Side-chain changes in an antibody Fv against interleukin-13 receptor subunit alpha-1

The surface covered by this binder lay on a fibronectin type-III domain of human interleukin-13 receptor subunit alpha-1. It spanned parts of several strands and their neighbouring loops, mixing aromatic and aliphatic side chains with polar and charged ones.

Target sequence: KPDPPHIKNLSFHNDDLYVQWENPQNFISRCLFYEVEVNNSQTETHNVFYVQEAKCENPEFERNVENTSCFMVPGVLPDTLNTVRIRVKTNKLCYEDDKLWSNWSQEMSIGKK

Starting Fv: VH: QVQLQESGPGLVKPSETLSLTCTVSGFSVTFDYWHWVRQAPGKGLEWLGVILFDGTTKYNTPFTSRLTISVDTSKNQFSLKLSSVTAADTAVYYCARIRNYDDSHWGQGTLVTVSS VL: EIVLTQSPDFQSVTPKEKVTITCRASQSVGKFLHWYQQKPDQSPKLLIKHATTSVSGIPSRFSGSGSGTDFTLTINSLEAEDAATYYCQQLDSLPYTFGQGTKLEIK

Every structure and binding outcome here was computed, and none was measured. Binder residues carry the label VH or VL, and numbering runs sequentially along each chain, without an antibody numbering scheme. Each candidate made one change to the template, meaning the best design up to that point.

1. For the VH Tyr101Ile variant, the predicted strength of binding persisted. The change replaced an aromatic ring in CDR-H3 with a branched aliphatic side chain. Neither the starting Fv nor this candidate could be placed reliably on the target, so their contacts could not be compared. The starting Fv remained the template.

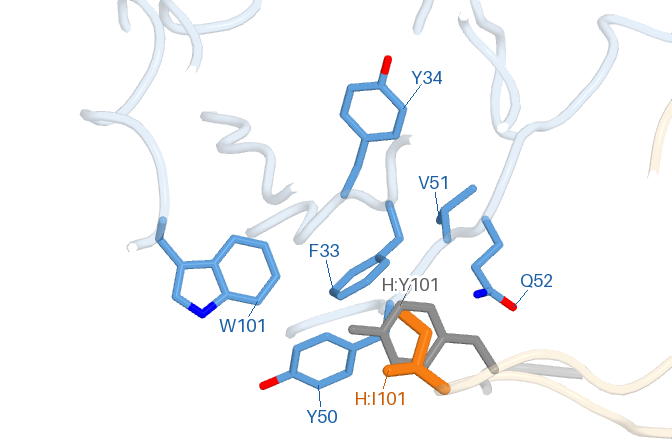
VH Tyr101Ile, with the old side chain in gray, the new one in orange, and target residues including Phe33, Tyr50 and Gln52 in blue. Only one of the repeated predictions is pictured each time, with dashes for its possible hydrogen bonds; the text follows the consensus of the predictions, so the two can differ.

2. Modelled binding with VH Lys58Glu worsened. This change reversed a charge in CDR-H2, from positive to negative. The position of the Fv was uncertain both before and after, so the loss could not be traced to any particular target residue. VH Lys58 was kept.

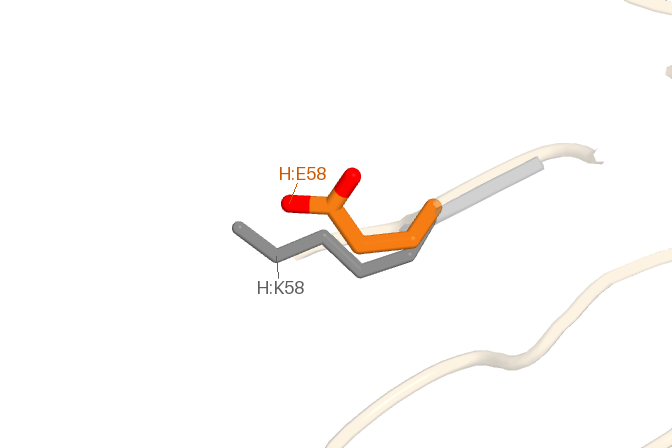
VH Lys58Glu, with the old binder laid onto the new pose and no target residue near enough to draw.

3. The computed interaction made by the VH Phe31Tyr variant gained strength over the template. The Fv now took up a credible position, with VH Tyr31 of CDR-H1 resting against target Arg30. Tyrosine keeps the ring and adds a hydroxyl, which may suit a charged neighbour, although there was no dependable earlier structure to test that idea against. This candidate became the template.

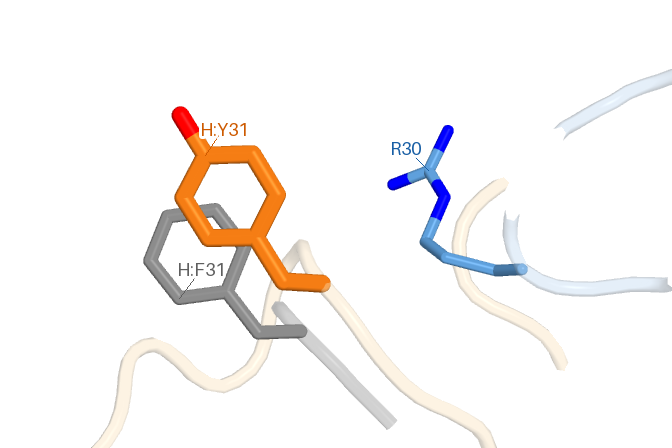
VH Phe31Tyr beside target Arg30.

4. The VH Arg99Tyr variant was predicted to leave the binder far less able to bind the target. In the template, VH Arg99 of CDR-H3 lay against target Gln52 and formed a salt bridge with target Glu53. With tyrosine there, the complex no longer had a well-defined arrangement. A neutral ring cannot replace a charge pair, which probably contributed to the loss. The arginine stayed.

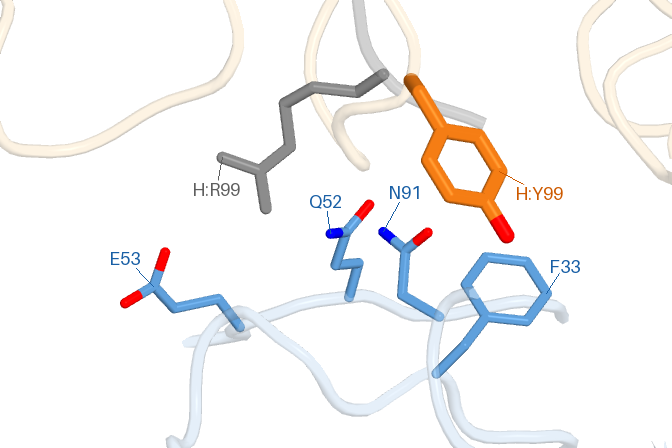
VH Arg99Tyr with target Phe33, Gln52, Glu53 and Asn91.

5. VL Tyr96Phe was expected to leave affinity for the target intact. Either ring at this CDR-L3 position contacted target Leu93, suggesting that the hydroxyl mattered little. Elsewhere, VH Tyr31 gained a hydrogen bond to target Glu53 and VH Leu52 reached target Cys94, while VH Val50 and VL Phe32 lost some packing. The change was not carried forward.

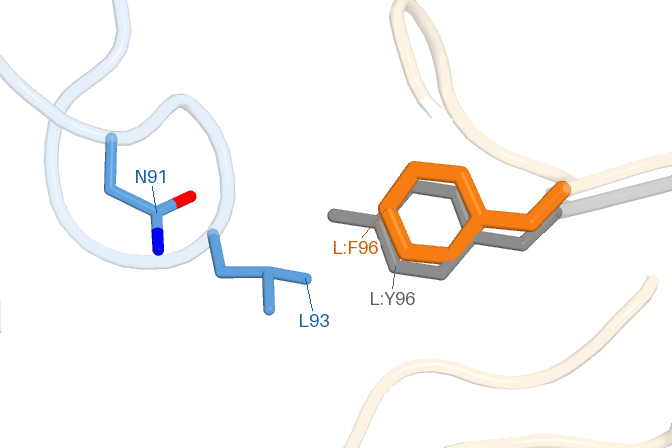
VL Tyr96Phe near target Asn91 and Leu93.

6. With VL His50Phe in place, predicted binding probably fell. The histidine in CDR-L2 sat against target Tyr50, and phenylalanine kept that contact while also reaching target Phe33. New hydrogen bonds appeared elsewhere, but VH Asn100 lost its packing with target Phe33, VH Tyr101 with target Val51, and VH Phe53 with target Cys31. The larger ring may have gained its contact at the expense of the heavy-chain loops. The template was unchanged.

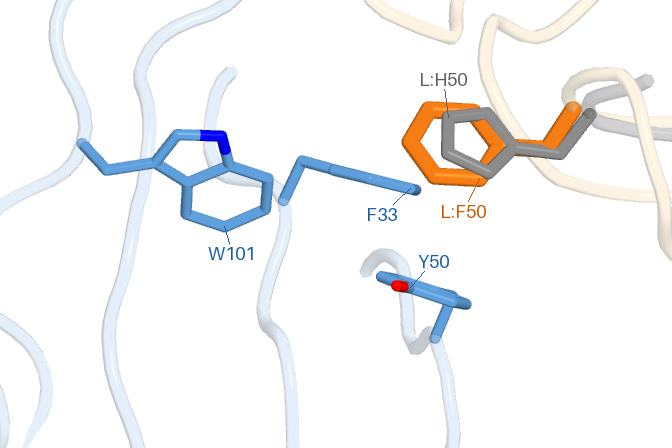
VL His50Phe with target Phe33, Tyr50 and Trp101.

7. For the VL Phe32Tyr variant, the modelled strength of binding grew slightly. Phenylalanine at this CDR-L1 position had packed against target Phe33 and Lys89, whereas tyrosine only grazed them. A hydroxyl is a reasonable neighbour for a lysine, but the lighter contacts did not explain the gain. VL Tyr32 entered the template.

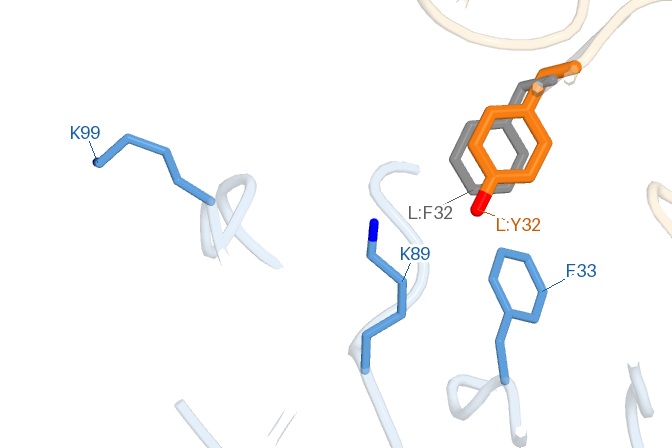
VL Phe32Tyr near target Phe33, Lys89 and Lys99.

8. Predicted binding with VH Tyr33Phe improved. The CDR-H1 tyrosine had hydrogen-bonded to target Gln52 and Asn91 and leaned on target Leu93. Phenylalanine gave up those bonds and lay against both Leu93 and Cys94 of the target, while VL Tyr32 gained a hydrogen bond to target Lys89. A plain ring may have fitted this nonpolar patch better, since a buried hydroxyl does not always repay the cost of leaving water. The change was carried forward.

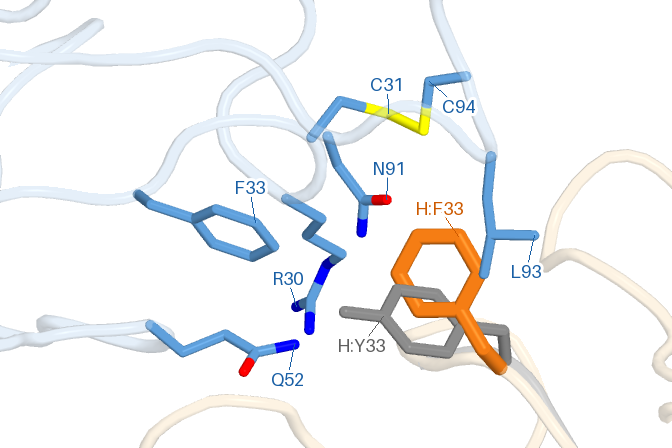
VH Tyr33Phe among target residues including Gln52, Asn91, Leu93 and Cys94.

9. The modelled interaction made by the VL Ser93Met variant kept the strength of the template. Serine and methionine at this CDR-L3 position both merely brushed target Lys92, so the longer side chain found no new surface to cover. VH Lys58 gained a hydrogen bond to the backbone of target Leu93, while VH Arg99 came near the like charge of target Arg30. The serine was retained.

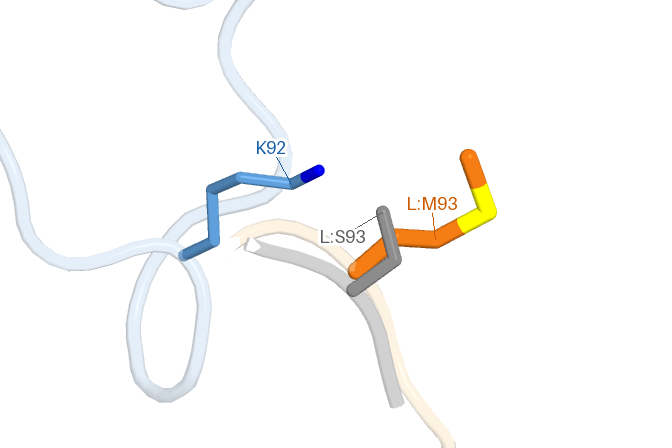
VL Ser93Met beside target Lys92.

10. The VH Arg97Ala variant was predicted to leave the binder less able to bind the target. This arginine at the base of CDR-H3 made only glancing contact with target Glu53, and alanine made no lasting contact at all. However, VH Arg99 also lost its salt bridge to target Glu53 and its packing with target Gln52. VH Arg97 may therefore have helped to position its neighbour, and it stayed in the template.

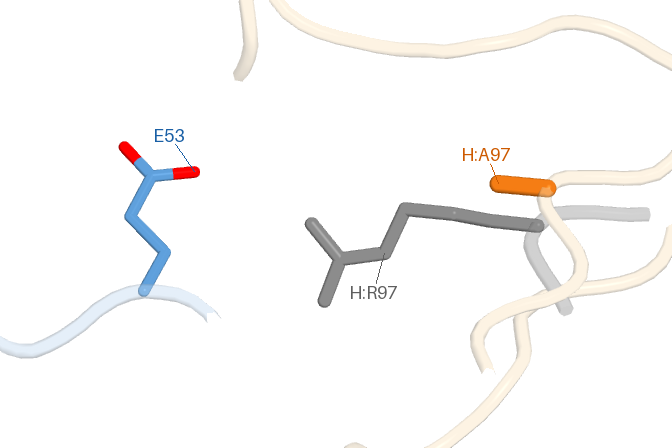
VH Arg97Ala near target Glu53.

11. VH Tyr101Lys was expected to lower affinity for the target sharply. In the template, this tyrosine lay against target Phe33, Tyr50 and Gln52, and its backbone hydrogen-bonded to that glutamine. With lysine, the Fv could not be placed with any confidence. A flexible, charged side chain was presumably a poor match for this largely aromatic patch, and the change was dropped.

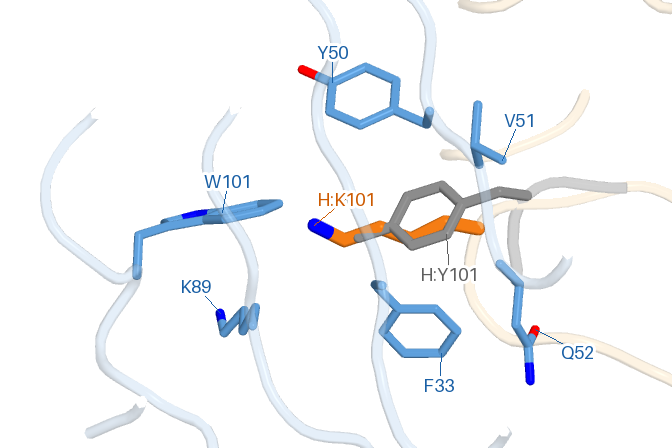
VH Tyr101Lys with target residues including Phe33, Tyr50, Gln52 and Lys89.

12. With VH Phe27Asp in place, computed binding stayed level. The CDR-H1 phenylalanine had scarcely reached target Glu53, and aspartate put a negative charge close to that acidic residue. VH Asp32 meanwhile gained a salt bridge with target Arg30, although VH Arg99 also drew near the same positive charge. Favourable and unfavourable effects may have cancelled. The template kept VH Phe27.

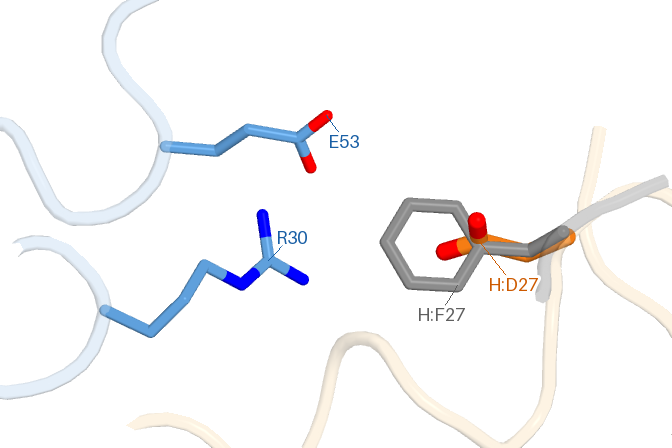
VH Phe27Asp with target Arg30 and Glu53.

13. For the VH Arg99Phe variant, the predicted strength of binding shrank greatly. Phenylalanine packed against target Arg30 and Gln52, but the salt bridge to target Glu53 was gone, as was the backbone hydrogen bond from VH Asn100 to target Gln52. A new salt bridge between VH Asp32 and target Arg30 did not make up the difference. Both aromatic replacements thus pointed to a need for the charge and reach of arginine, which was kept.

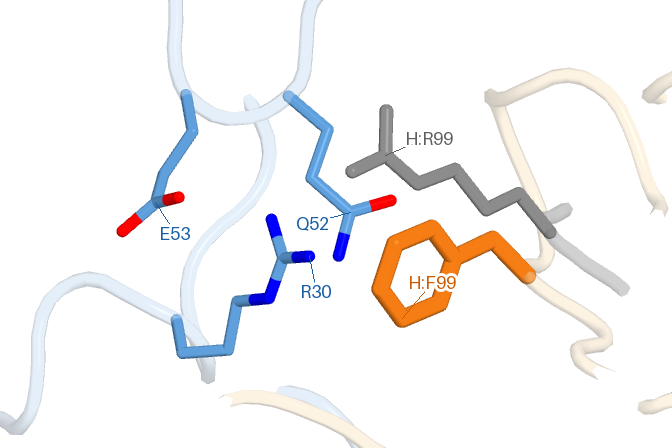
VH Arg99Phe among target Arg30, Gln52 and Glu53.

14. Modelled binding with VH Tyr101Ile, now made in the current template, held. Isoleucine preserved the packing with target Phe33, Tyr50 and Gln52 and the backbone hydrogen bond, and it also touched target Val51. Nearby, VH Tyr31 and VH Asn100 gained hydrogen bonds, while VL Tyr32 lost its bond to target Lys89. Hydrophobic bulk seemed sufficient here even without a ring, but it offered no advantage, so tyrosine remained.

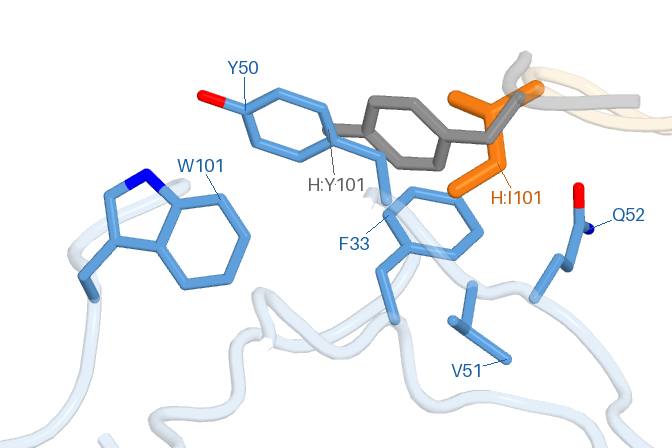
VH Tyr101Ile with target Phe33, Tyr50, Val51, Gln52 and Trp101.

15. The interaction made by the VH Asn100Glu variant was computed to match the template in strength. Both residues at this CDR-H3 position rested on target Phe33. Asparagine had bonded to target Gln52 through its backbone, and glutamate also made a hydrogen bond to that residue. Keeping the same partners may explain why the added charge was tolerated, even though VH Phe53 and VL Tyr96 lost some packing. The change was not adopted.

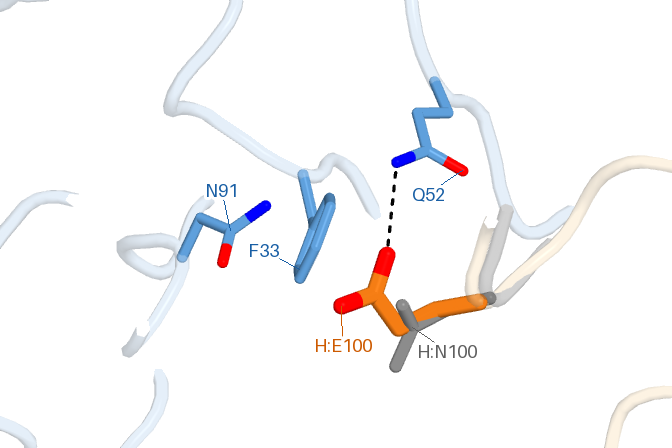
VH Asn100Glu near target Phe33, Gln52 and Asn91.

16. The VH Tyr31Phe variant was predicted to leave the binder just as able to bind the target. Tyrosine had packed against target Arg30, whereas phenylalanine only skimmed target Arg30, Glu53 and Lys55. This undid the change of candidate 3 without undoing its benefit. The hydroxyl may have mattered less once VL Tyr32 and VH Phe33 were present, a reminder that the value of a change depends on its background. VH Tyr31 stayed.

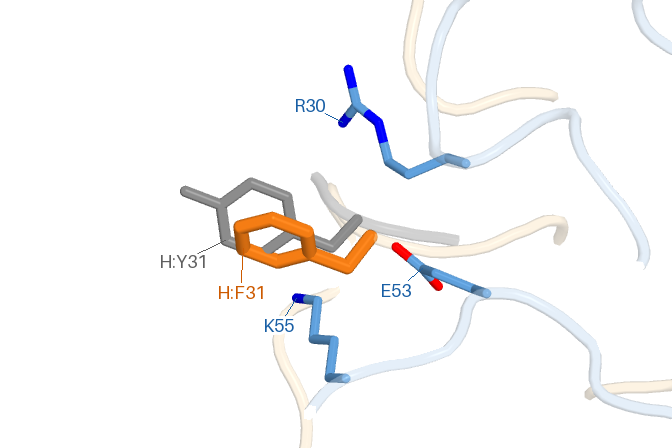
VH Tyr31Phe with target Arg30, Glu53 and Lys55.

17. VH Tyr101Gly was expected to lower affinity for the target by a wide margin. Glycine kept the backbone hydrogen bond to target Gln52 but had no side chain to lay against target Phe33, Tyr50 and Gln52. VH Arg99, VL Tyr32 and VL Leu94 lost contacts as well. Taken with the isoleucine and lysine candidates, this suggested that the position needed nonpolar bulk beyond the backbone bond. The template did not change.

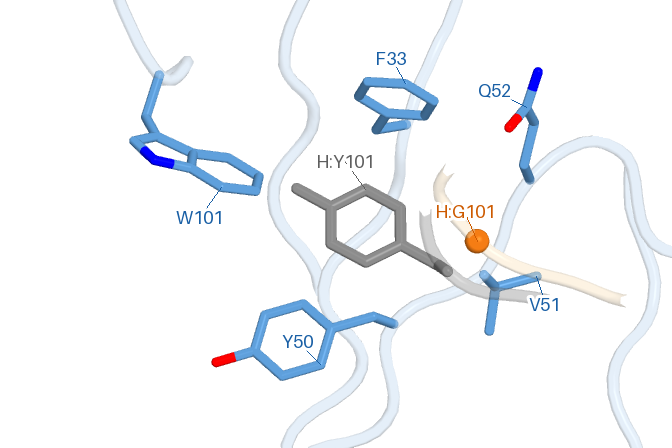
VH Tyr101Gly with target Phe33, Tyr50, Val51, Gln52 and Trp101.

18. With VH Phe53Trp in place, predicted binding fell. Both rings at this CDR-H2 position contacted target Ile28, Arg30, Cys31 and Cys94, so the larger one found no new partner. VH Tyr31 meanwhile lost its packing with target Arg30, and VH Asn100 and VH Tyr101 lost contacts with target Gln52. The extra bulk may have shifted the other loops out of their best fit. Phenylalanine was retained.

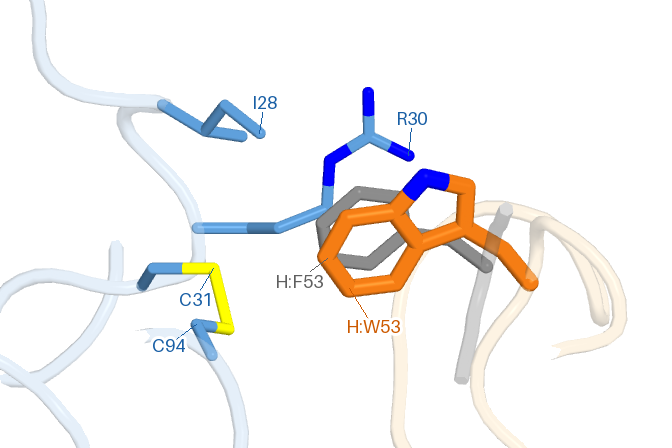
VH Phe53Trp among target Ile28, Arg30, Cys31 and Cys94.

19. For the VH Thr30Ser variant, the computed strength of binding grew slightly. Threonine at this CDR-H1 position had no persistent contact with the target, and serine, smaller by a methyl group, came only just within reach of target Arg30. So faint a contact did not account for the gain. The change was carried forward.

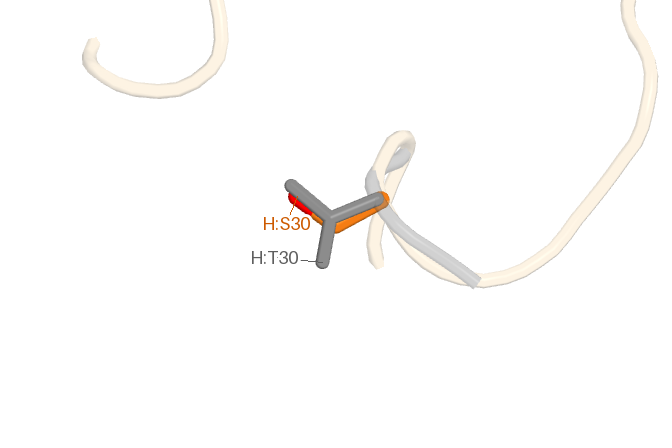
VH Thr30Ser, with no target residue close enough to draw.

Candidate 19 was the best design overall. It combined VH Thr30Ser, VH Phe31Tyr, VH Tyr33Phe and VL Phe32Tyr, and it was predicted to bind far better than the starting Fv, with moderate confidence in the modelled interface.

Final Fv: VH: QVQLQESGPGLVKPSETLSLTCTVSGFSVSYDFWHWVRQAPGKGLEWLGVILFDGTTKYNTPFTSRLTISVDTSKNQFSLKLSSVTAADTAVYYCARIRNYDDSHWGQGTLVTVSS VL: EIVLTQSPDFQSVTPKEKVTITCRASQSVGKYLHWYQQKPDQSPKLLIKHATTSVSGIPSRFSGSGSGTDFTLTINSLEAEDAATYYCQQLDSLPYTFGQGTKLEIK

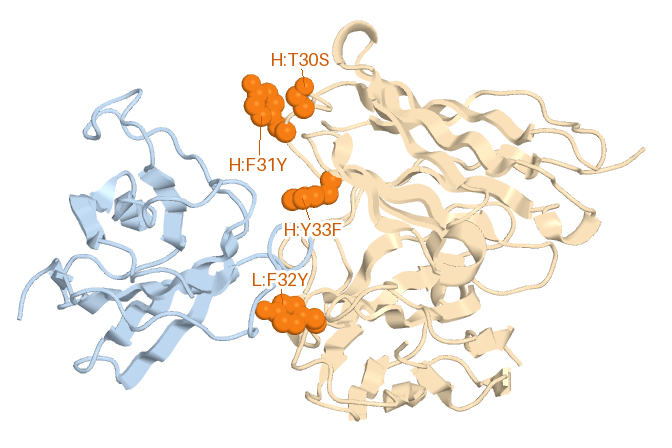
The whole final complex, with the target in pale blue, the binder in pale orange, and the side chains that differ from the start as orange spheres.

For this target, the predictions favoured a CDR-H3 offering both charge and nonpolar bulk. Arginine at VH 99 paired with target Glu53, apparently supported by VH Arg97. A large hydrophobic residue at VH 101, either tyrosine or isoleucine, covered target Phe33, Tyr50, Val51 and Gln52. Between them, VH 100 could be asparagine or glutamate.

Around that loop, the predictions favoured phenylalanine at VH 33 against target Leu93 and Cys94, a patch also covered by VH Leu52, VL Leu94 and VL Tyr96. They favoured phenylalanine at VH 53 against target Ile28, Arg30 and Cys31. Tyrosine at VH 31 helped in the starting background but was replaceable later, and VL Tyr32 and VH Ser30 brought small gains. In the final model, VL Asp92 paired with target Lys99 and VL Ser93 hydrogen-bonded to target Lys92 and Lys99, although the aspartate was never varied and the serine had earlier been replaced without loss.

The predictions argued against aromatic residues at VH 99, lysine or glycine at VH 101, alanine at VH 97, glutamate at VH 58, tryptophan at VH 53 and, less certainly, phenylalanine at VL 50. Above all, they favoured preserving the salt bridge at VH 99 and the hydrophobic packing at VH 101.